# Mutations in a minibinder against a mycobacterial isochorismatase

Target, isochorismatase from Mycobacterium: MIYNKDRTGLVVIDPYNDFISEGGKVWDRLRGVAEANQCVPHMTQILEAARTAGIRVFYALHHRYRAGDYECWTYIAPRVEPQPGNVVAQEHWCSSGFAITDLDLLLKRHGIHQLIMTGLIAHTCLEATVRYGAELGYEVTVIKDATASYSDKEMYAALEVNIPNYATAVVSTDEIIEALSSPTD

Starting design, an 89-residue minibinder: MSAVERMREAAREHLENLDNREEAAKALKRFIDGMRELMREGARGLSEEDLEILEALLQKLIDGKADEESLWRAAYFMRSSLRDYDSAQ

Predicted complex (target, then binder):
Amino acid sequence: MIYNKDRTGLVVIDPYNDFISEGGKVWDRLRGVAEANQCVPHMTQILEAARTAGIRVFYALHHRYRAGDYECWTYIAPRVEPQPGNVVAQEHWCSSGFAITDLDLLLKRHGIHQLIMTGLIAHTCLEATVRYGAELGYEVTVIKDATASYSDKEMYAALEVNIPNYATAVVSTDEIIEALSSPTD
Amino acid sequence: MSAVERMREAAREHLENLDNREEAAKALKRFIDGMRELMREGARGLSEEDLEILEALLQKLIDGKADEESLWRAAYFMRSSLRDYDSAQ
């Protein structure tokens, strides 16, 4: 698959310390799957490849429901945090990074038609965002080894049953890095 | 029957036998054998890393150390490997 840098965005979903860092509230539930597929190293590799290729990066972050949720506490793991020039959408309220946010507006304003998606959690926020993006008319590529669920049963349901109905492609990190490293001219 | 058709049947049989460790292990072994055959023939889309994961899971099943999660992990990686193979053709 060919990814035109001017029309392609990398969407990073819910890359929180609580999900992907030692000591995070949910890490113990995710680590079995995440370590088996090298989720976190793959997320960092994809981010580096996208930035090197000139692919614009968009962050879809989950809303905390209380007024104090944003004080001094960082949600985002240092290895995958936004860099200068990255776009951070308004926080989503449930599962989809598109639902009642400015993500669609921001993608359209940057001329984005193709989405490469990574992030957490495969069977919830990732899956919902993939479906929503496809229904909005985006071509969506999901990176199957740059996400995780609580179990391999949930990984099977998300990546082998549900997501393939909506995603244009389900690929590995190696495939994406190769595609982004090739000359586009 | 081609190697990839044997792999598809083995993946299906494994999924149907998640409550029967001996039958699940036999199916996983047949899948691995077919995968090795395709890779020796130069087939595109199959990953040595995925093969190593599946081989380790087979050993856990043989050793009596596998749990339900191990069986689902095998199911996931078998199906994922077939998807990669199909996409590369």
């Amino acid at each position: 698959m060919i990814y035109n840098k001017d029309r392609t965005g990398l969407v990073v979903i819910d890359p929180y310390n609580d999900f992907i860092s030692e000591g995070g509230k949910v890490w113990d539930r995710l680590r079995g799957v995440a370590e088996a597929n090298q989720c976190v190293p793959h997320m960092t590799q994809i981010l580096e490849a996208a930035r090197t290729a000139g692919i614009r990066v968009f962050y879809a972050l989950h809303h905390r429901y209380r007024a104090g949720d944003y004080e001094c506490w960082t949600y985002i793991a240092p290895r995958v945090e936004p860099q200068p020039g990255n776009v951070v959408a308004q926080e989503h309220w449930c599962s989809s990074g598109f639902a009642i946010t400015d993500l669609d507006l921001l993608l359209k304003r940057h001329g984005i038609h193709q989405l490469i998606m990574t992030g957490l959690i495969a069977h919830t926020c990732l899956e919902a965002t993939v479906r929503y993006g496809a229904e909005l008319g985006y071509e969506v590529t999901v990176i199957k080894d740059a996400t995780a669920s609580y179990s391999d049963k949930e990984m099977y349901a998300a990546l082998e049953v549900n997501i393939p109905n909506y995603a244009t492609a389900v690929v590995s990190t190696d495939e994406i890095i190769e595609a982004l490293s090739s000359p586009t001219d | 029957m081609s190697a990839v058709e044997r792999m598809r049947e083995a993946a299906r049989e494994h999924l149907e036998n998640l409550d029967n460790r001996e039958e699940a292990a036999k199916a996983l072994k047949r899948f691995i054998d077919g995968m090795r055959e395709l890779m020796r023939e130069g087939a595109r889309g199959l990953s040595e890393e995925d093969l190593e994961i599946l081989e380790a899971l087979l050993q856990k099943l043989i050793d009596g150390k596998a749990d339900e999660e191990s069986l689902w992990r095998a199911a996931y990686f078998m199906r994922s490997s077939l998807r990669d193979y199909d996409s590369a053709q």

The starting design bound mainly through its fourth helix in the model. This helix lay across a helical stretch of the target carrying Asp152, Tyr156 and Glu160, and reached the target's loop residue Lys144. All structures and outcomes here were computed and have not been tested experimentally. Each round mutated the working design, meaning the best so far, and was compared with it.

## Round 1: K65G/S80R

K65G/S80R was expected to hurt badly. The binder's Lys65, in a loop, had no steady target contact, whereas Ser80 had hydrogen-bonded to the target's Lys144. The variant could not be docked confidently. A long, positive arginine may have been repelled by that lysine, although glycine could also have loosened the loop.

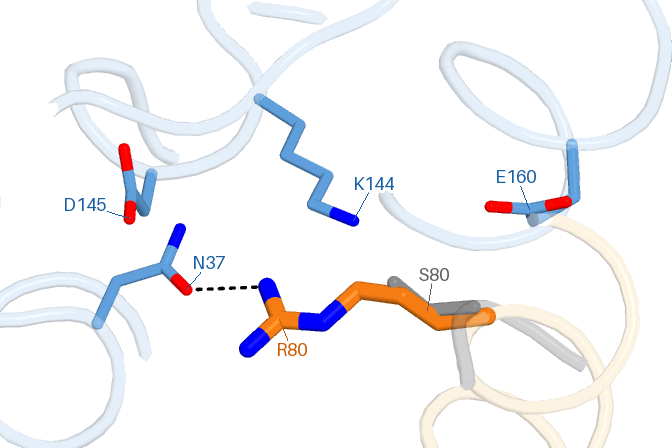
S80R near the target's Lys144 and Glu160, with the old side chain gray, the new one orange and target residues blue. These views use one predicted model apiece and draw its polar contacts as dashes; the discussion ignores those that don't recur across predictions.

## Round 2: W72Y/R79H

A large setback was predicted for W72Y/R79H. The binder's Trp72 had rested against the target's Asp152, Lys153 and Tyr156, while Arg79 had hydrogen-bonded to Tyr156 and formed a salt bridge with Glu160. No reliable binding mode emerged, perhaps because both replacements covered less of the target helix.

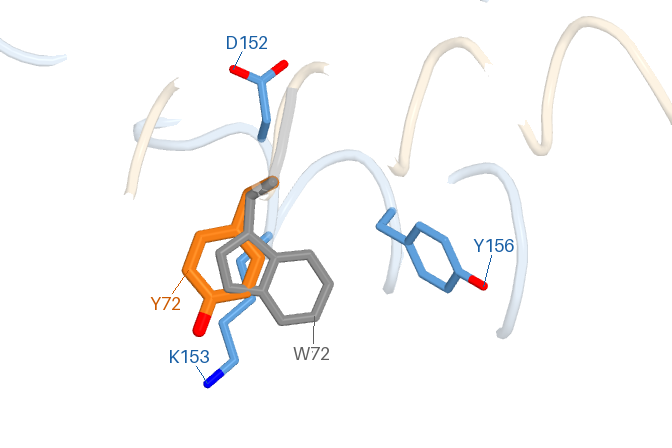
W72Y, overlaid on the working design's pose, beside the target's Asp152, Lys153 and Tyr156.

## Round 3: Y76K/D84Y

Y76K/D84Y was also expected to hurt greatly, and its placement was uncertain. The binder's Tyr76 had nestled among the target's Met155, Tyr156, Leu159 and Glu160, and Asp84 had paired with Lys144. The mutations put a charge on a largely nonpolar patch and removed a salt bridge partner; either could have been responsible.

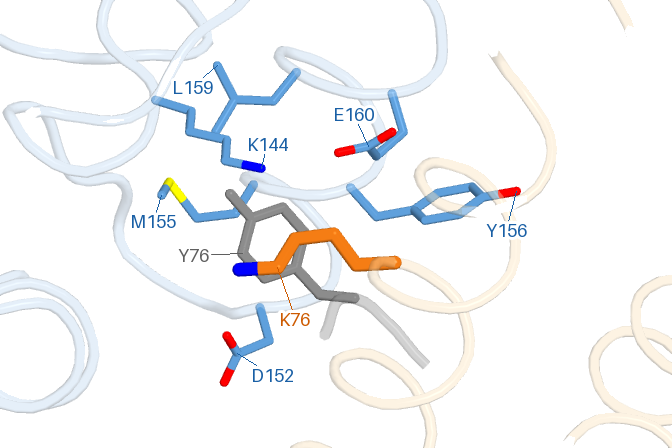
Y76K among the target's Met155, Tyr156, Leu159 and Glu160.

## Round 4: E69H/Y76I

With E69H/Y76I, the prediction was far poorer. The binder's Glu69 had touched the target's Ser151 and hydrogen-bonded to the Asp152 backbone, despite sharing that residue's charge. No convincing complex formed. Isoleucine preserved nonpolar character at position 76, but its short, branched shape may have been a poor substitute for the ring.

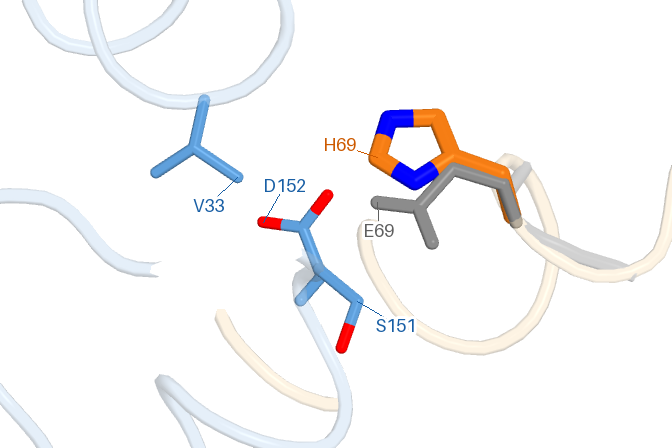
E69H, overlaid on the working design's pose, near the target's Ser151 and Asp152.

## Round 5: R73Y/S80N

R73Y/S80N was expected to do substantial harm. The binder's Arg73 had formed a salt bridge with the target's Asp152 and a hydrogen bond to the Gly32 backbone. Tyrosine could not supply that charge, and asparagine may have been too bulky to replace Ser80 beside the target's Lys144. The binding mode was left unresolved.

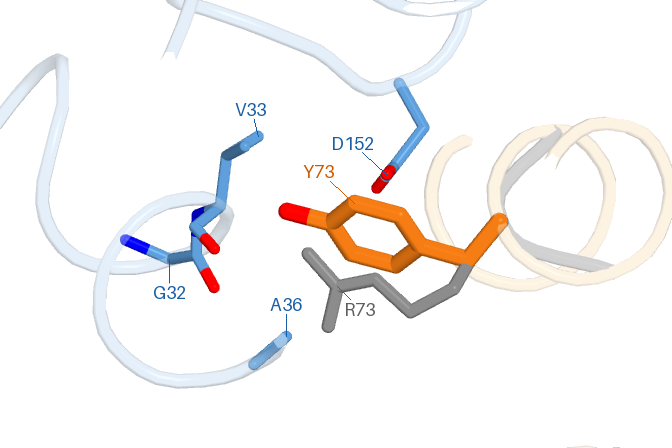
R73Y, overlaid on the working design's pose, near the target's Gly32, Ala36 and Asp152.

## Round 6: E69H/R79S

E69H/R79S was expected to hurt, though less severely. The binder's His69 hydrogen-bonded to the target's Asp152 but lost Ser151. Ser79 kept only a neutral hydrogen bond to Glu160 in place of the salt bridge, and no longer hydrogen-bonded to Tyr156. The binder's Arg73 and Arg83 also lost some packing. Since this complex accommodated histidine, Y76I became the likelier cause in round 4.

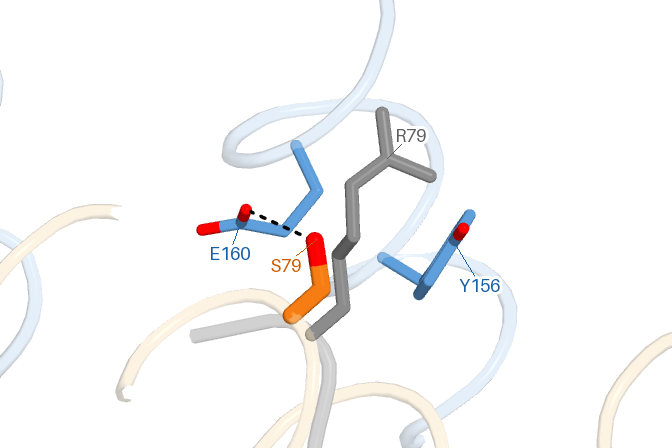
R79S beside the target's Tyr156 and Glu160.

## Round 7: E16R/W72Y

The computed outcome of E16R/W72Y was much worse, with no dependable pose. The binder's Glu16, in the first helix, had made no steady target contact. Suspicion therefore fell again on replacing Trp72 with a smaller ring, although an indirect effect of the charge reversal remained possible.

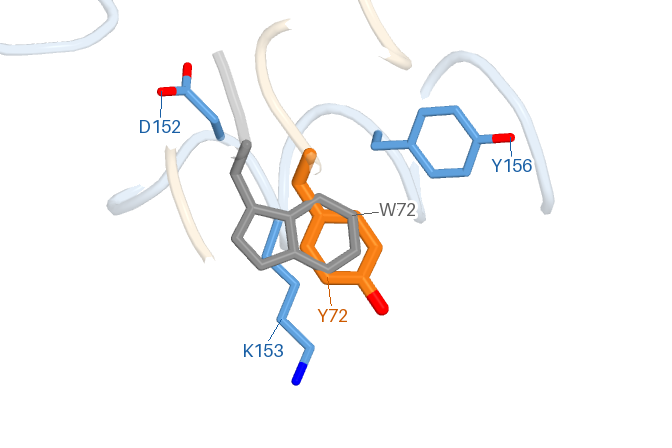
W72Y against the target's Asp152, Lys153 and Tyr156.

## Round 8: E69Q/S87R

E69Q/S87R was expected to help, and became the working design. The binder's Gln69 retained the glutamate's contacts, shed its repulsion with the target's Asp152 and gained a hydrogen bond to it. Ser87 had lacked a steady partner, but Arg87 reached the target's Val171 and formed a salt bridge with Glu175.

Both mutations plausibly suited this acidic surface, and their contributions were not separated. The gain came even though the binder's Arg79 lost its salt bridge to the target's Glu160, and Arg73 its contact with Ala36.

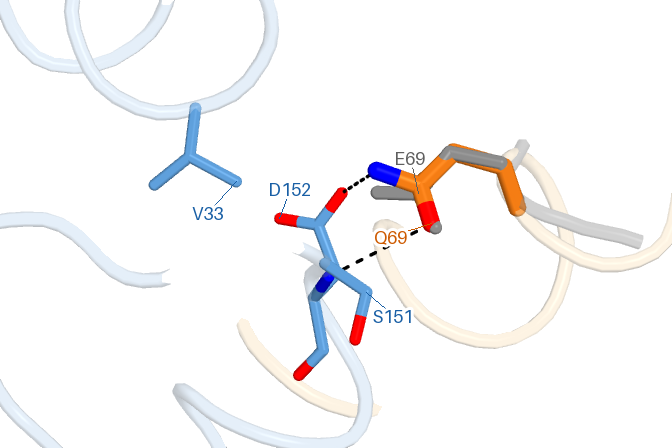
E69Q beside the target's Val33, Ser151 and Asp152.

## Round 9: R73K/R87I

R73K/R87I was expected to hurt sharply, and no trustworthy pose was found. Lysine kept the charge at binder position 73, but may not have linked the target's Gly32 and Asp152 as arginine's branched tip had. Isoleucine at 87 could not pair with the target's Glu175.

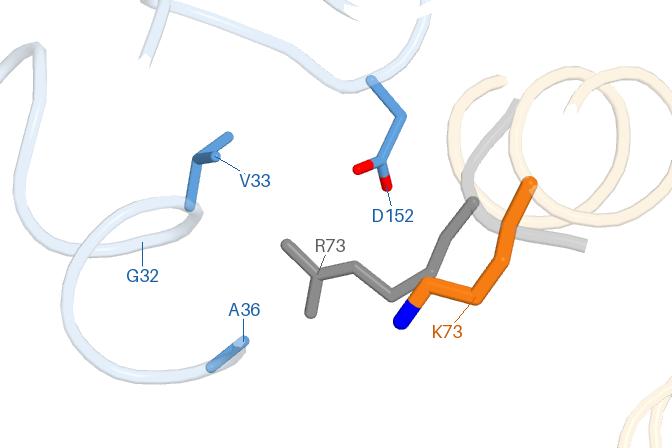
R73K near the target's Gly32 and Asp152.

## Round 10: S80A/D84L

A steep decline was predicted for S80A/D84L. The binder's Ser80 and Asp84, a helical turn apart, had both engaged the target's Lys144. Making them nonpolar removed the hydroxyl and carboxylate that met its charge, which may explain why the binder had no clear placement.

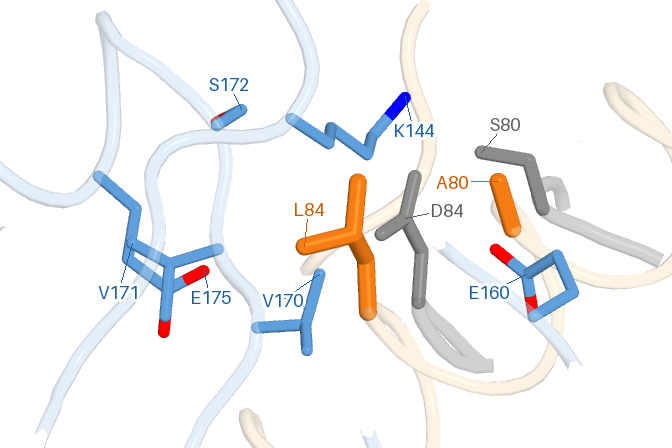
S80A/D84L near the target's Lys144, Val170 and Glu175.

## Round 11: R79N/R87Y

R79N/R87Y was expected to hurt considerably, leaving the docking in doubt. The binder's Arg79 had lain along the target's Tyr156 and Glu160, and Arg87 had paired with Glu175. Neutralizing both probably weakened the match to this acidic region.

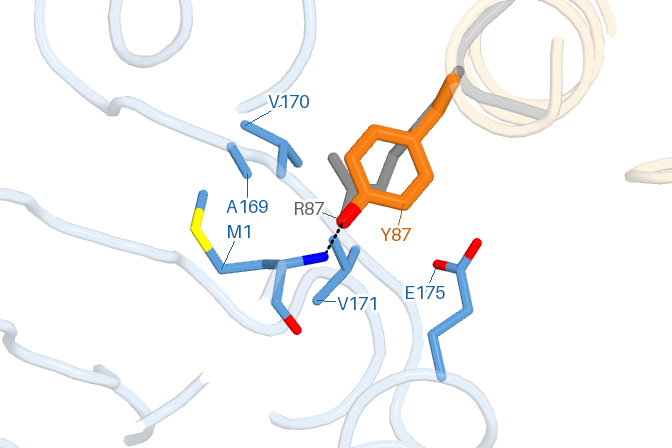
R87Y near the target's Val171 and Glu175.

## Round 12: Y76N/D84E

Y76N/D84E was expected to hurt. The binder's Asn76 hydrogen-bonded to the target backbone at Asp152 and Tyr156, but lost tyrosine's packing with Leu159 and Glu160. Glu84 lost the Lys144 salt bridge and remained near the like-charged Glu175. The binder's Arg73 switched from Gly32 to Asn37, and Arg83 and Arg87 lost some packing. The new hydrogen bonds apparently did not compensate.

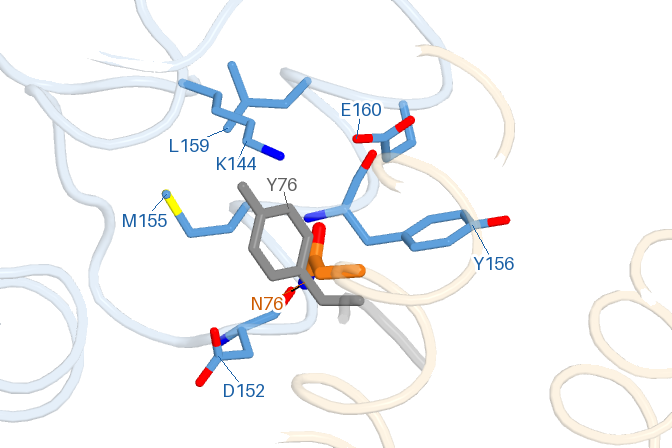
Y76N among the target's Asp152, Met155, Tyr156 and Leu159.

## Round 13: R73K/R79L

For R73K/R79L, the outlook was far worse and the pose uncertain. Lysine again replaced the binder arginine that had spanned the target's Gly32 and Asp152, while leucine at 79 could not hydrogen-bond to Tyr156. The parallel with round 9 implicated R73K without isolating it.

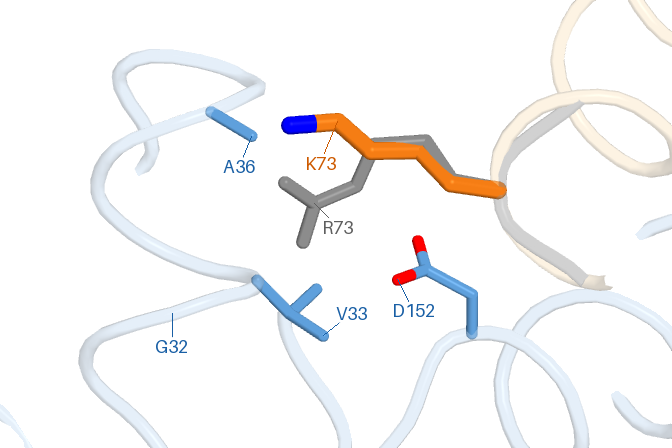
R73K, overlaid on the working design's pose, near the target's Gly32 and Asp152.

## Round 14: D50N/S70D

D50N/S70D was expected to help and was carried forward. Neither binder position, in the third and fourth helices respectively, contacted the target steadily before or after. The binder's Asp84 no longer sat close to the target's Glu175, which may have eased repulsion, but the contacts offered no direct explanation.

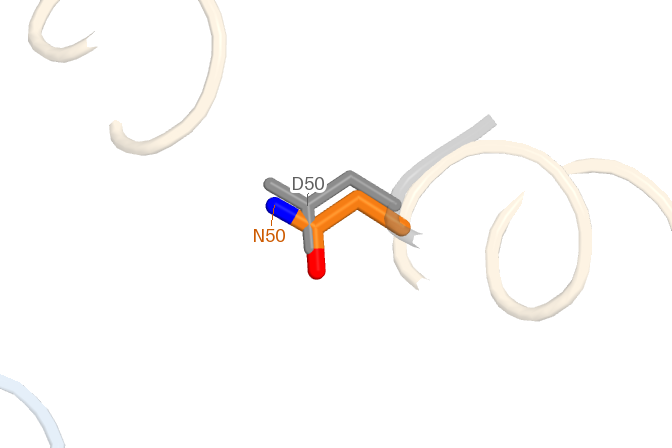
D50N, with no target residue near enough to be drawn.

## Round 15: A75K/S80A

A75K/S80A was expected to hurt heavily, and yielded no credible docking. The binder's Ala75 had packed against the target's Tyr156, where lysine may have been too large. Alanine at 80 again removed the hydroxyl that had bonded to the target's Lys144.

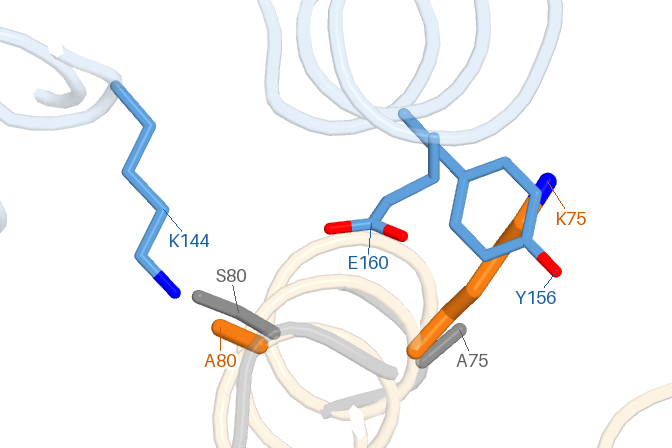
A75K/S80A, overlaid on the working design's pose, near the target's Lys144, Tyr156 and Glu160.

## Round 16: Q69L/F77L

The prediction fell a long way with Q69L/F77L. In the working design, Gln69 had hydrogen-bonded to the target's Asp152 and Phe77 had touched its Ala36. Leucine offered neither the polar group nor the broad ring, a possible reason that no firm pose was obtained.

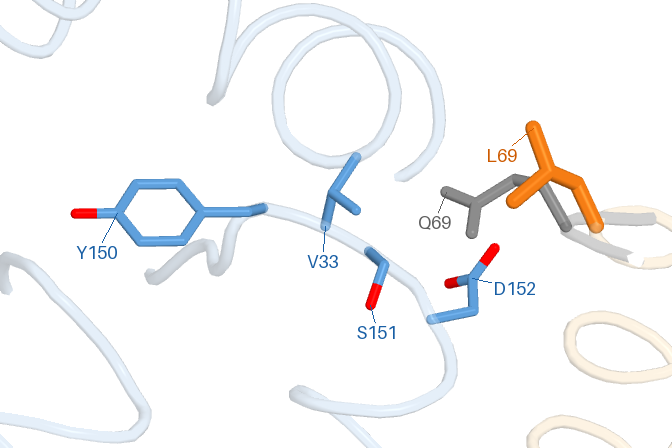
Q69L beside the target's Ser151 and Asp152.

## Round 17: W72V/R79K

W72V/R79K was expected to hurt severely, and its binding mode was indeterminate. Valine was probably too small to cover the target's Asp152, Lys153 and Tyr156 as the binder's Trp72 had. Lysine preserved the charge at 79, though perhaps not arginine's packing against the target's Tyr156 and Glu160.

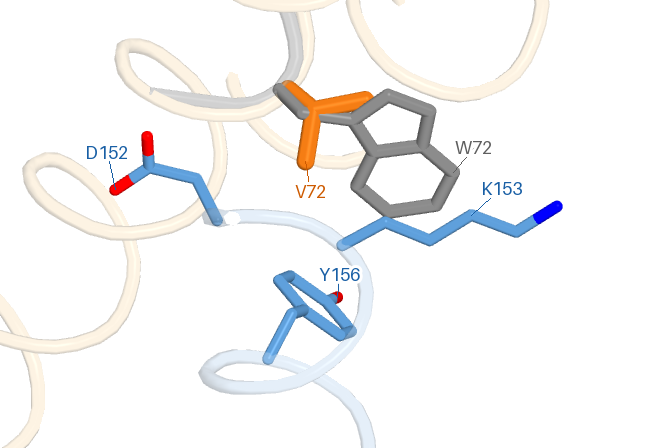
W72V, overlaid on the working design's pose, beside the target's Asp152, Lys153 and Tyr156.

## Round 18: R83A/D84E

R83A/D84E was expected to hurt greatly. The binder's Arg83 had paired with the target's Glu160 and packed against Pro164 and Val170; alanine made no steady contact. Glu84 again lost Lys144 and lay near Glu175, suggesting that aspartate's shorter length mattered. The binder's Tyr76 and Arg87 gained target backbone hydrogen bonds, but Gln69 and the Ser80 backbone lost bonds of their own.

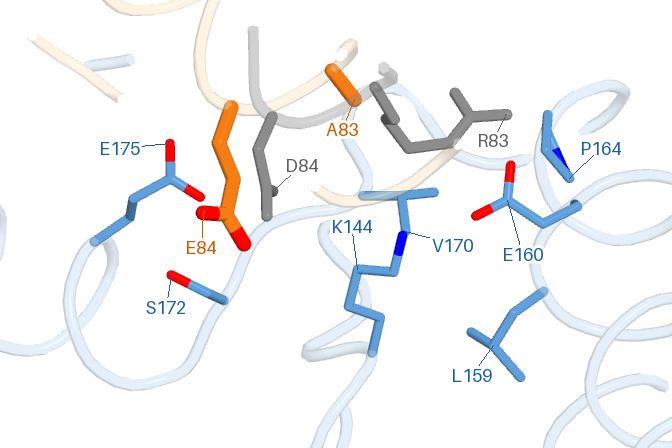
R83A/D84E near the target's Lys144, Glu160, Pro164 and Glu175.

## The final design

The best design came from round 14 and carried D50N/E69Q/S70D/S87R. It was predicted to be far better than the start, with a confidently modelled interface.

Final sequence: MSAVERMREAAREHLENLDNREEAAKALKRFIDGMRELMREGARGLSEENLEILEALLQKLIDGKADEQDLWRAAYFMRSSLRDYDRAQ

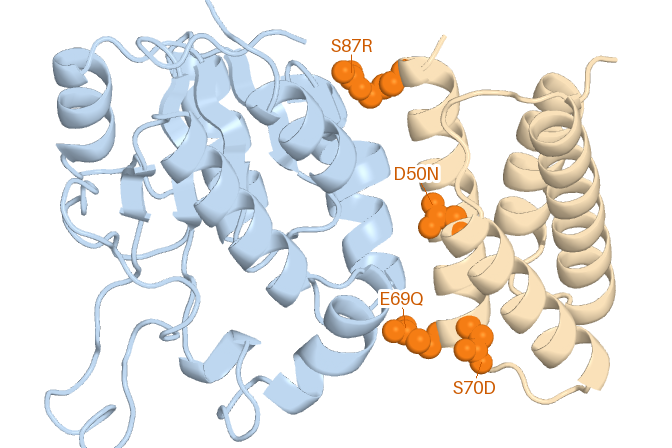
The final complex, with the target pale blue, the binder pale orange and side chains differing from the start as orange spheres.

## What the predictions favored

The predictions favored a helix with an aromatic center and charge-matched flanks. Because mutations came in pairs, each preference is an inference. The binder's Trp72 and Tyr76 covered the target helix around Tyr156, supported by Leu15, a small Ala75 and Arg79, while Phe77 met the target's Ala36.

Arginines at binder positions 73, 83 and 87 paired with the target's Asp152, Glu160 and Glu175, respectively, and a neutral, polar Gln69 suited Asp152. The target's Lys144 was best met by a small hydroxyl at 80 and a short carboxylate at 84. Asn50 and Asp70 were favored together for reasons that remained unclear.

The results argued against shrinking the aromatics, replacing the interface arginines even with lysine, enlarging position 75 or 80, lengthening Asp84, or placing nonpolar side chains opposite the target's Lys144 and Asp152.